# Side-chain substitutions in a nanobody against a KTSC domain

The starting design is a nanobody (VHH) modelled against the strands of a KTSC domain-containing protein from Candidatus Berkelbacteria. All structures and binding effects described here are computed, and none is measured.

Target sequence: MEETKQEVGERIRVLASFAPHKILIHFFNWRNRNYRVDTANLFHIEKSNNRSFYHFAVSAAGNDYQIVFNPTTLEWYLRDIVNR

Starting nanobody: QVQLQESGGGLVAAGGSLRLSCAASGNIFGIQTMGWYRQAPGKERELVASITRNGYTNYADSVKGRFTISRDNAKNTVYLAMASLKPEDTAVYYCAAQKAERVDGQWVISLGYDYWGQGTQVTVSS

A model of the two together, with the target as the first chain:
Amino acid sequence: MEETKQEVGERIRVLASFAPHKILIHFFNWRNRNYRVDTANLFHIEKSNNRSFYHFAVSAAGNDYQIVFNPTTLEWYLRDIVNR
Amino acid sequence: QVQLQESGGGLVAAGGSLRLSCAASGNIFGIQTMGWYRQAPGKERELVASITRNGYTNYADSVKGRFTISRDNAKNTVYLAMASLKPEDTAVYYCAAQKAERVDGQWVISLGYDYWGQGTQVTVSS
């Protein structure tokens, strides 16, 4: 069965805890609504010119989301919503 | 304390197919994302495909439509089905795995791959 995917590309705010080489993602805020993260997986580390972008697949409120972290700028983006 | 064992590499003619397997063993609780990387002589190691524990996949543009990653969580094994192989696919293919810790119903995940296999050679003749 074909998955449907909604592209977003919006900056979001994320509450996360960091330890050496580890992360726990608690919540993300998108369009003024908080989403508690139920599961998270790092699925891709994109490297470009000494920068790394960390791509996470997260689940929240029954949907799957792809969020991206730029550790150089400390920015987070909601890239995709995957309805399944 | 996790060991990744690749298999399925070899020599194949252009246009052919191969299926790589990578089995994780040892202290495997908390294995999350697994993936395949490749490195050709004189080039940097590059992502080929990855798959999360819940089935989310990602592919390098160069292999989309030709390669399929899948996993069997019960066996802690990841597979890479490679079709329409080209000489440019010639490389050592490495399996990688991320291990995470479960804390209060949430996964504390690594910002990288914790374990790597020794690699399996894939050679595509023209």

Residues are numbered sequentially along each chain, without an antibody numbering scheme. The binder's CDR3 runs along target residues 21 to 24, with Ile109 and Leu111 making backbone hydrogen bonds and resting their side chains on a largely hydrophobic surface. CDR1, CDR2 and framework Leu47 meet the target around Asn41 to His44. Each trial is compared with the working design, the best one up to that point.

## Trial 1: Asn58Asp/Gln98Asn

With Asn58Asp/Gln98Asn, the nanobody is predicted to bind more weakly, and the starting design is retained. Binder Asn58, in CDR2, lies against target Phe43 and hydrogen-bonds to His44, while CDR3 Gln98 only grazes target Leu42. The variant has no reliable modelled pose. A negative charge beside the phenyl ring may be unfavorable, but the shortening at position 98 could also contribute.

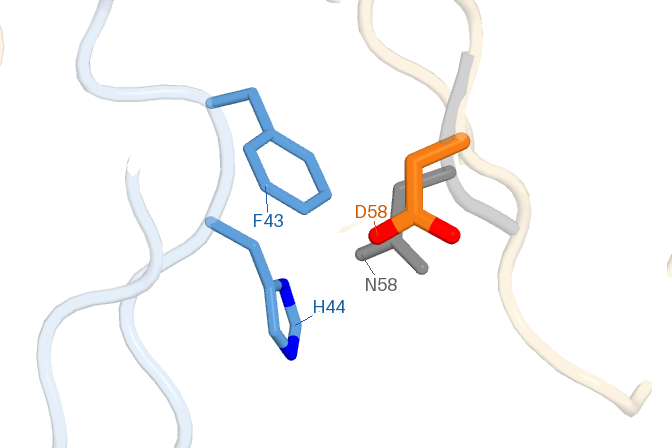
Asn58Asp beside target Phe43 and His44, with the old side chain gray, the new one orange and target residues blue. The close-ups each come from a single predicted structure, whose polar contacts are dashed; the text counts only contacts that most of the models share.

## Trial 2: Ile109Val/Ser110Val

The Ile109Val/Ser110Val variant is expected to be a weaker binder and is set aside. Binder Ile109 contacts target Ile23, Ala40, Asn41, Leu42 and Phe56, whereas its CDR3 neighbor Ser110 is peripheral. Valine is one carbon smaller than isoleucine and may underfill this hydrophobic site, although the new complex is too uncertain to show it.

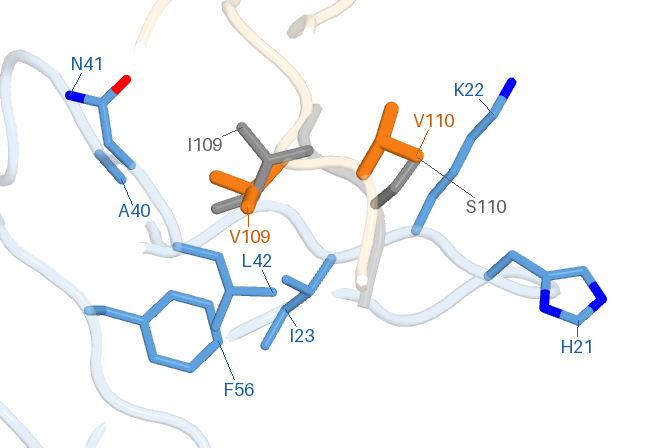
Ile109Val/Ser110Val amid target His21, Lys22, Ile23, Ala40, Asn41, Leu42 and Phe56.

## Trial 3: Asn58His/Gly112Glu

Asn58His/Gly112Glu is predicted to bind more tightly and becomes the working design. Binder His58 keeps the packing against target Phe43 and His44 but gives up the hydrogen bond. In CDR3, Gly112 only brushed target Leu42 and Ile45, and Glu112 now rests against His21. Elsewhere, binder Thr52 loses target Phe43 and binder Leu111 loses target Phe18. A ring among aromatic neighbors and a new side chain at position 112 plausibly outweigh these losses, though their shares cannot be separated.

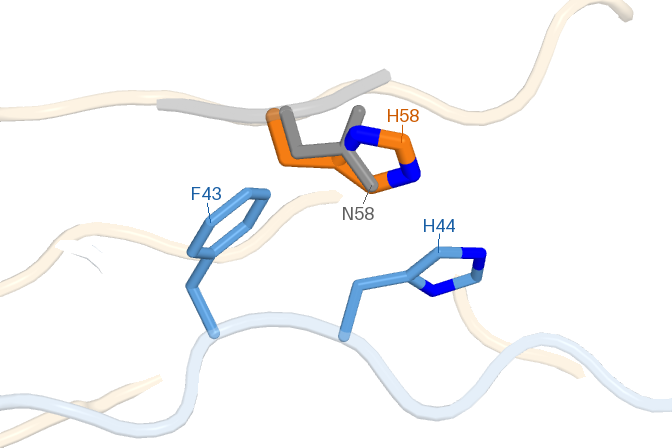
Asn58His next to target Phe43 and His44.

## Trial 4: Leu111Val/Glu112Val

Introducing Leu111Val/Glu112Val gives what is expected to be a much weaker binder, so neither change is kept. Binder Leu111 sits among target His21, Lys22, Ile23, Tyr54 and Phe56, and Glu112 also leans on His21. No dependable pose emerges. Valine may be too short to reach the aromatic rings from position 111, and the glutamate is removed at the same time.

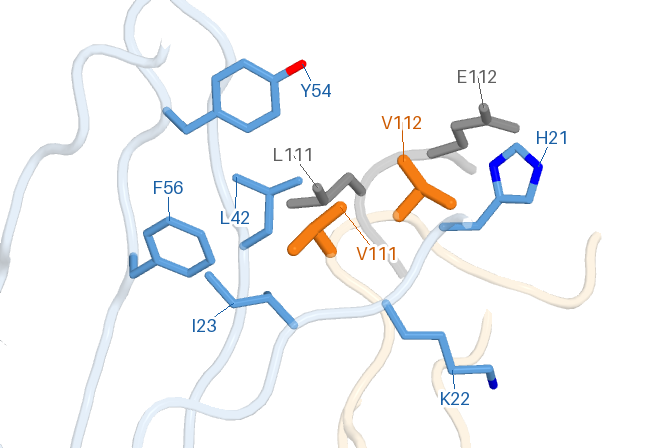
Leu111Val/Glu112Val with target His21, Lys22, Ile23, Leu42, Tyr54 and Phe56.

## Trial 5: Gln106Phe/Ile109Trp

The Gln106Phe/Ile109Trp design is predicted to bind far more weakly and is dropped. In the working CDR3, Gln106 lies on target Leu24, and Ile109 fits among target Ile23, Ala40, Asn41 and Phe56. The variant's placement is unresolved. Tryptophan's bulky rings could push the loop away and strain its backbone hydrogen bond to target Ile23, while the effect of the phenylalanine is unknown.

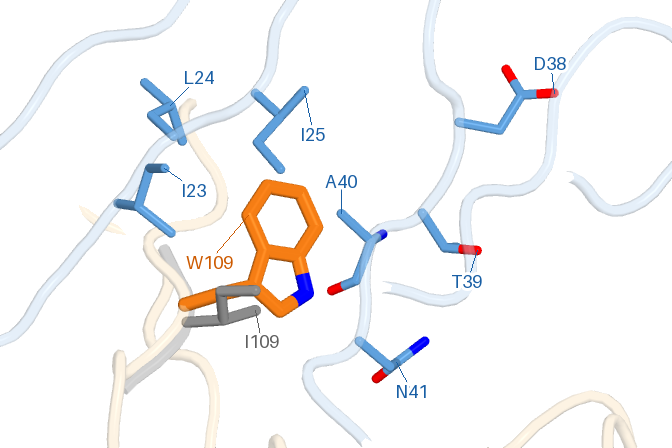
Ile109Trp with target Ile23, Leu24, Ile25, Asp38, Thr39, Ala40 and Asn41.

## Trial 6: Gln32Ala/Ser110Gly

Gln32Ala/Ser110Gly is expected to be a weaker binder, leaving the working design unchanged. Binder Gln32, in CDR1, skims target Asn41, and Ser110 skims target His21 and Leu42. These faint contacts do not explain the result, and the variant cannot be placed with confidence. Glycine may make the backbone between binder Ile109 and Leu111 too flexible.

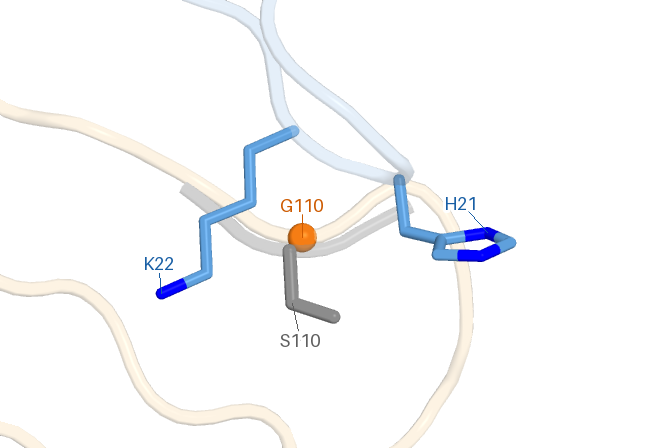
Ser110Gly near target His21 and Lys22.

## Trial 7: Gln98Ser/Ile109Phe

After Gln98Ser/Ile109Phe, the nanobody is predicted to bind more weakly, and the pair is discarded. Binder Gln98 has only marginal contact with target Leu42, so the well-packed Ile109 is the likelier source, although no trustworthy pose confirms this. With valine and tryptophan also accompanying losses, the site beside target Ile23 and Phe56 appears to select for shape as well as hydrophobicity.

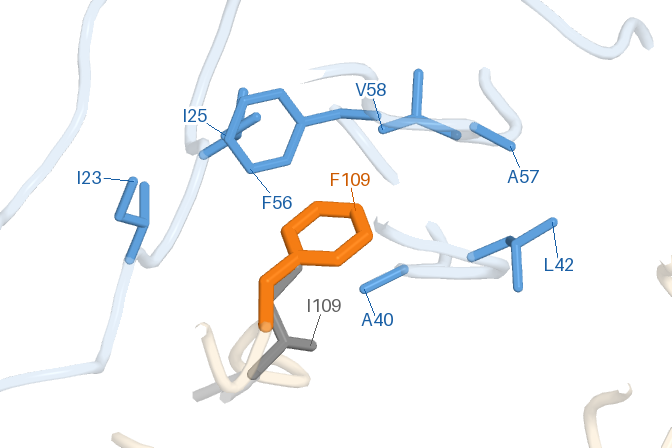
Ile109Phe among target Ile23, Ile25, Ala40, Leu42, Phe56, Ala57 and Val58.

## Trial 8: Gln32His/Glu112Gln

The Gln32His/Glu112Gln variant is expected to be a much weaker binder and is not carried forward. Binder Gln32 hardly meets target Asn41, while Glu112 rests on target His21. Glutamine keeps the shape of glutamate without its charge, so the charge may help beside this histidine. However, the variant's pose is uncertain, and the new ring at position 32 could equally be responsible.

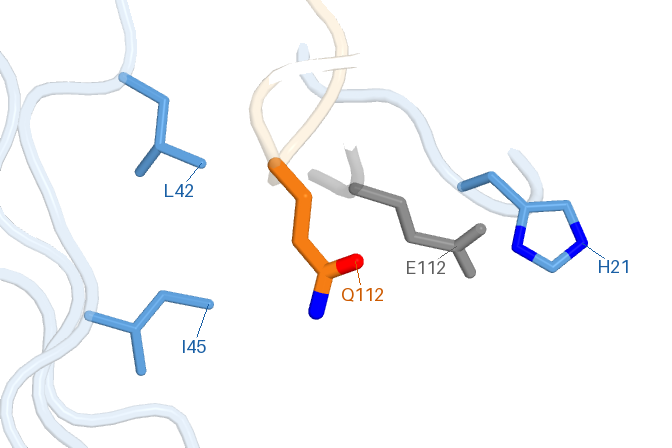
Glu112Gln near target His21, Leu42 and Ile45.

## Trial 9: Asn54Gln/Leu111Tyr

With Asn54Gln/Leu111Tyr, the design is predicted to bind far more weakly, and both substitutions are rejected. Binder Asn54, in CDR2, makes only glancing contacts, including with target Thr39 and Asn41. Binder Leu111 is closely packed against target Ile23, Tyr54 and Phe56, where a longer, rigid tyrosine may not fit. The model offers no firm pose to test that inference.

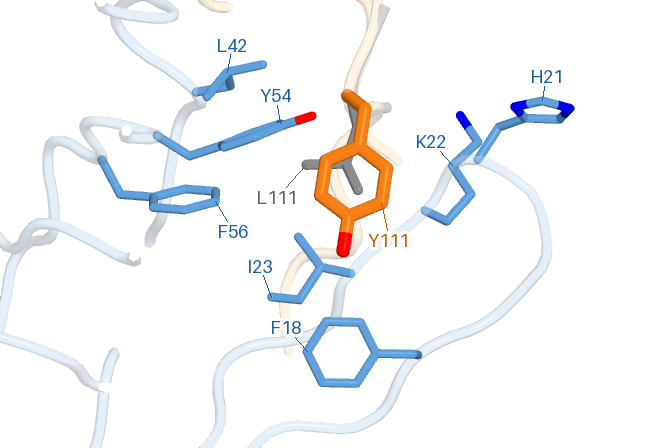
Leu111Tyr with target Phe18, His21, Lys22, Ile23, Leu42, Tyr54 and Phe56.

## Trial 10: Tyr56Asn/Val108Ser

Tyr56Asn/Val108Ser is expected to be a far weaker binder and is set aside. In CDR2, Tyr56 covers target Phe43 and Ala57 and hydrogen-bonds to Gln66. In CDR3, Val108 lies on target Lys22 and Leu24. Both replacements are smaller and more polar, so lost nonpolar packing is a plausible cause, though the resulting complex is poorly defined.

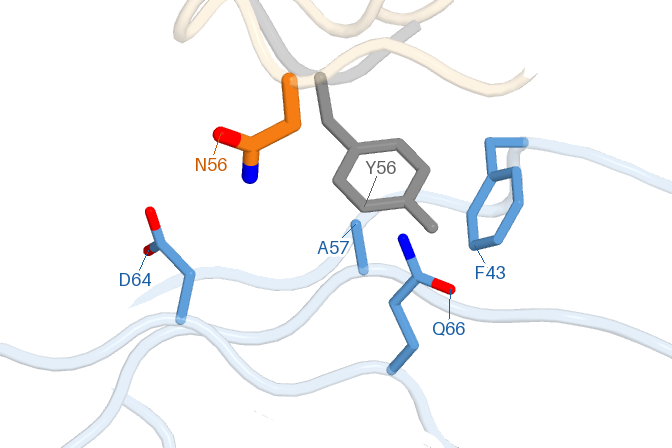
Tyr56Asn near target Phe43, Ala57, Asp64 and Gln66.

## Trial 11: Ser50Pro/Glu101Arg

The nanobody carrying Ser50Pro/Glu101Arg is predicted to bind more weakly, so the working design stands. CDR2 Ser50 hydrogen-bonds to the backbone of target Phe43, and CDR3 Glu101 forms a salt bridge with target Lys22. Proline has no hydrogen-bond donor, and arginine would bring a like charge toward the lysine. Either could account for the loss, and the variant yields no credible pose.

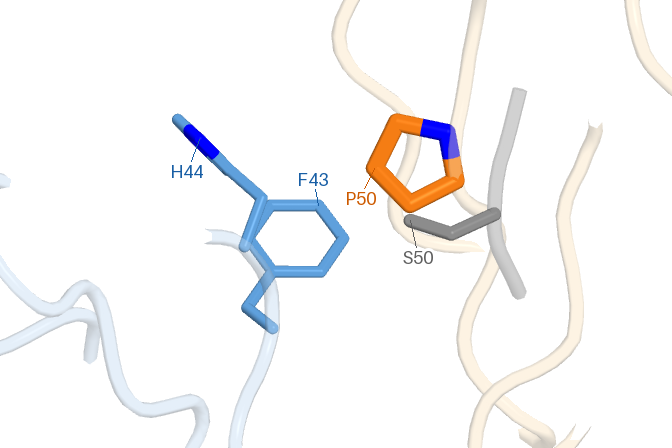
Ser50Pro beside target Phe43 and His44.

## Trial 12: Thr33Leu/Ser110Asp

Thr33Leu/Ser110Asp is expected to be a much weaker binder and is discarded. Binder Thr33, in CDR1, hydrogen-bonds to the backbone of target Leu42, and leucine adds bulk while removing the hydroxyl. Aspartate at binder position 110 also introduces a charge where serine lightly met target His21 and Leu42. With the pose in doubt, neither cause can be singled out.

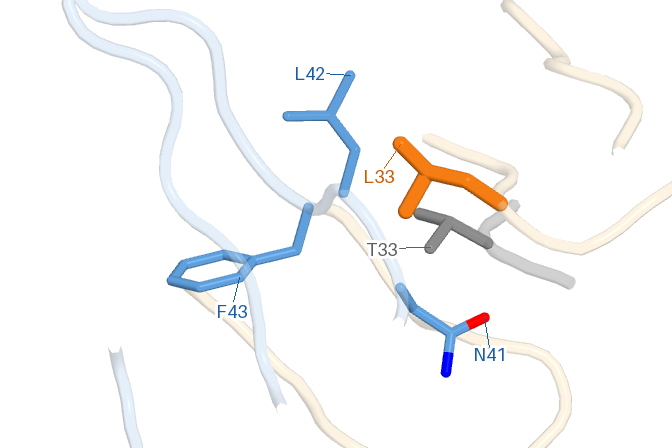
Thr33Leu against target Asn41, Leu42 and Phe43.

## Trial 13: Thr33Ser/Ser110Ala

The Thr33Ser/Ser110Ala pair is predicted to bind more weakly and is not kept. Serine at binder position 33 retains a hydroxyl that could bond to the backbone of target Leu42, yet no convincing pose results. Threonine's methyl group may help orient that hydroxyl. Alternatively, the lightly contacting binder Ser110 may help shape CDR3 in a way alanine cannot.

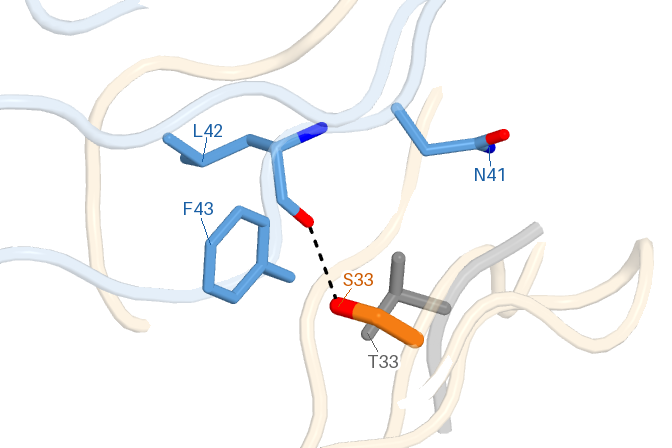
Thr33Ser against target Asn41, Leu42 and Phe43.

## Trial 14: Gln32Thr/His58Asn

With Gln32Thr/His58Asn, the design is expected to be a weaker binder, and His58 stays. The variant, whose position on the target is uncertain, restores the starting asparagine where binder His58 meets target Phe43 and His44. This is consistent with a benefit from the ring, but binder Gln32, at the fringe of target Asn41, changes too and prevents a clean comparison.

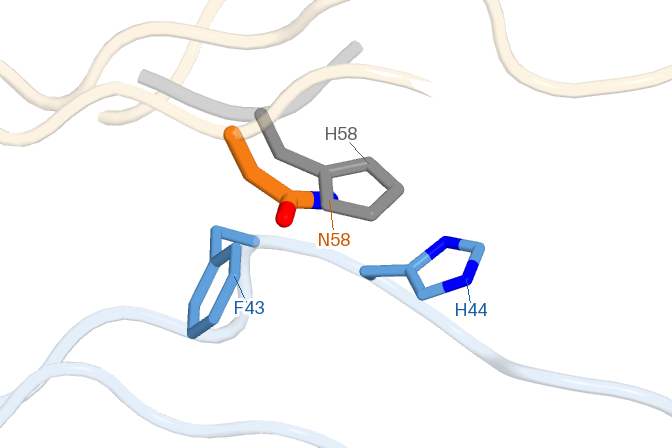
His58Asn next to target Phe43 and His44.

## Trial 15: Tyr56Ala/Leu111Thr

Tyr56Ala/Leu111Thr is predicted to bind much more weakly and is dropped. Alanine removes the binder ring that covers target Phe43 and Ala57, along with its hydrogen bond to Gln66. Threonine puts a short, polar group where binder Leu111 meets target Ile23, Tyr54 and Phe56. Stripping both patches probably explains the loss, although no reliable structure is obtained.

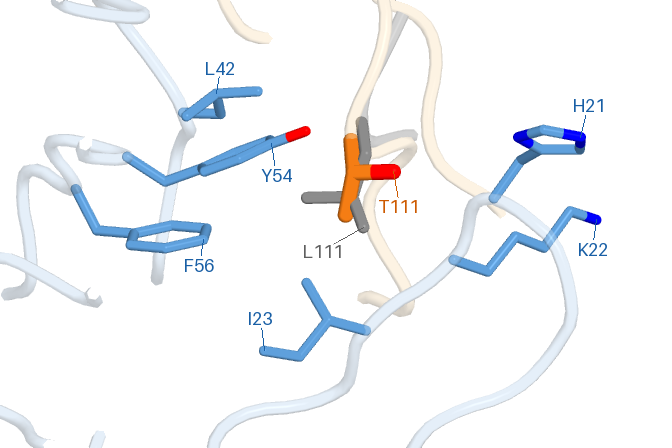
Leu111Thr with target His21, Lys22, Ile23, Leu42, Tyr54 and Phe56.

## Trial 16: Asn54Tyr/Leu111Gln

The Asn54Tyr/Leu111Gln variant is expected to be a far weaker binder and is rejected. Binder Asn54 sits at the rim near target Thr39 and Asn41, whereas glutamine at position 111 would bring a polar amide against target Ile23 and Phe56. The pose is again unsettled. Smaller, larger and polar replacements for Leu111 all accompany large losses, suggesting a close fit to leucine, though each has a partner substitution.

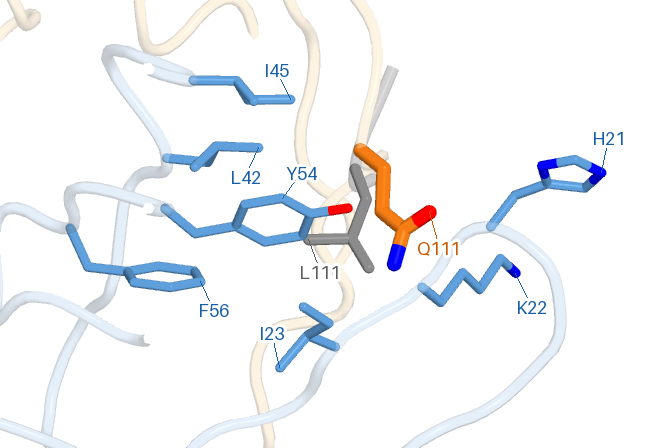
Leu111Gln with target His21, Lys22, Ile23, Leu42, Ile45, Tyr54 and Phe56.

## Trial 17: Thr33Asp/Tyr113Leu

After Thr33Asp/Tyr113Leu, the nanobody is predicted to bind far more weakly, and the working design is retained. Aspartate at binder position 33 would set a charge against the backbone of target Leu42 and, unlike threonine, normally cannot donate a hydrogen bond. CDR3 Tyr113 only grazes target Phe43 but might support the loop. The model does not place this variant firmly enough to decide between them.

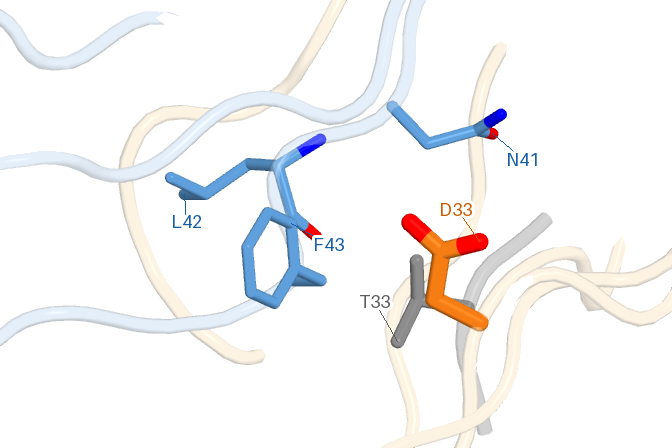
Thr33Asp against target Asn41, Leu42 and Phe43.

## Trial 18: Tyr56Phe/Tyr113Trp

Tyr56Phe/Tyr113Trp is expected to be a stronger binder and becomes the working design. Binder Phe56 still covers target Phe43 and Ala57, and it packs against Gln66 in place of the hydrogen bond. The ring therefore seems to matter more than the hydroxyl. Binder Trp113 exchanges a faint contact with target Phe43 for one with Ile45, and binder Leu111 regains target Phe18. The tryptophan may adjust how CDR3 sits, but neither substitution is tested alone.

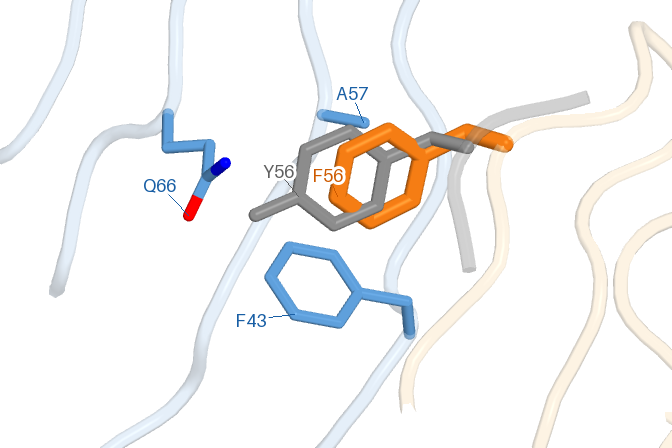
Tyr56Phe with target Phe43, Ala57 and Gln66.

## Trial 19: Asn54Asp/Val108Tyr

With Asn54Asp/Val108Tyr, the design is predicted to bind far more tightly, and both substitutions are kept. At this stage binder Val108 packs only on target Lys22, whereas Tyr108 spreads across Ser17, Phe18, Ala19, Lys22, Ile23 and Leu24. Binder Asp54 stays peripheral, near target Thr39 and Asn41. Elsewhere in CDR3, Val103 gains packing on target Ala19, Glu101 packs on target Lys22, and Asp114 forms a salt bridge with that lysine. The contacts point to the broad tyrosine ring, although a contribution from the aspartate cannot be excluded.

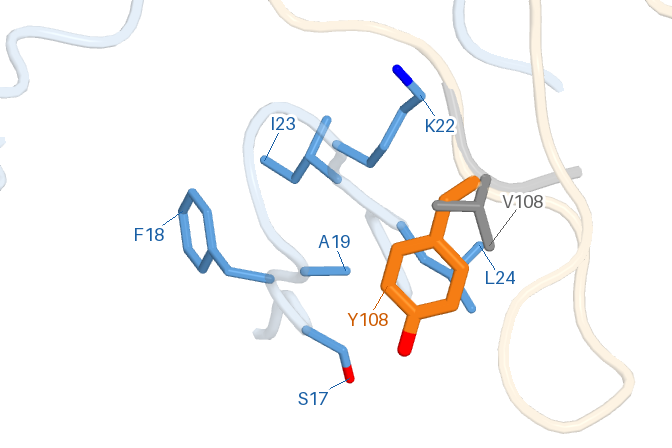
Val108Tyr over target Ser17, Phe18, Ala19, Lys22, Ile23 and Leu24.

## Final design and target preferences

The best design overall is that of trial 19, which differs from the start by Asn54Asp/Tyr56Phe/Asn58His/Val108Tyr/Gly112Glu/Tyr113Trp. It is expected to be a much stronger binder than the starting nanobody, and its interface is modelled with confidence.

Final nanobody: QVQLQESGGGLVAAGGSLRLSCAASGNIFGIQTMGWYRQAPGKERELVASITRDGFTHYADSVKGRFTISRDNAKNTVYLAMASLKPEDTAVYYCAAQKAERVDGQWYISLEWDYWGQGTQVTVSS

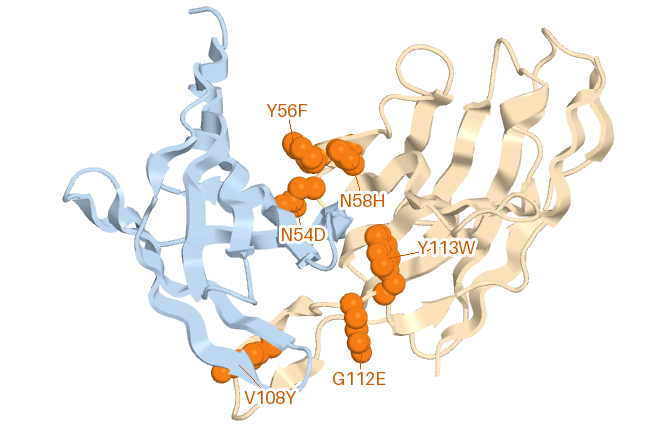
The whole final complex, with the target pale blue, the binder pale orange and side chains that differ from the start as orange spheres.

The predictions favor a CDR3 that makes backbone hydrogen bonds to target His21 and Ile23, with isoleucine at binder position 109 and leucine at 111 filling the hydrophobic surface around target Ile23 and Phe56. They favor a broad aromatic side chain at position 108, over target Ser17 to Ala19 and Lys22 to Leu24. Acidic binder residues suit the neighboring polar groups, with Glu101 and Asp114 at target Lys22 and Glu112 at target His21.

Around target Leu42 to His44, the models prefer small hydroxyl-bearing residues that bond to the backbone, namely binder Thr33 and Ser50, and rings such as binder Phe56 and His58 against target Phe43. Binder Gln98 adds a hydrogen bond to the backbone of target Leu42 in the final complex.

Because the substitutions come in pairs, preferences at single positions remain inferences. The predictions argue against resizing binder positions 109 and 111, making 111 polar, placing small side chains at 56, reversing the charge at 101, or replacing Thr33, Ser50 or the lightly contacting Gln32 and Ser110.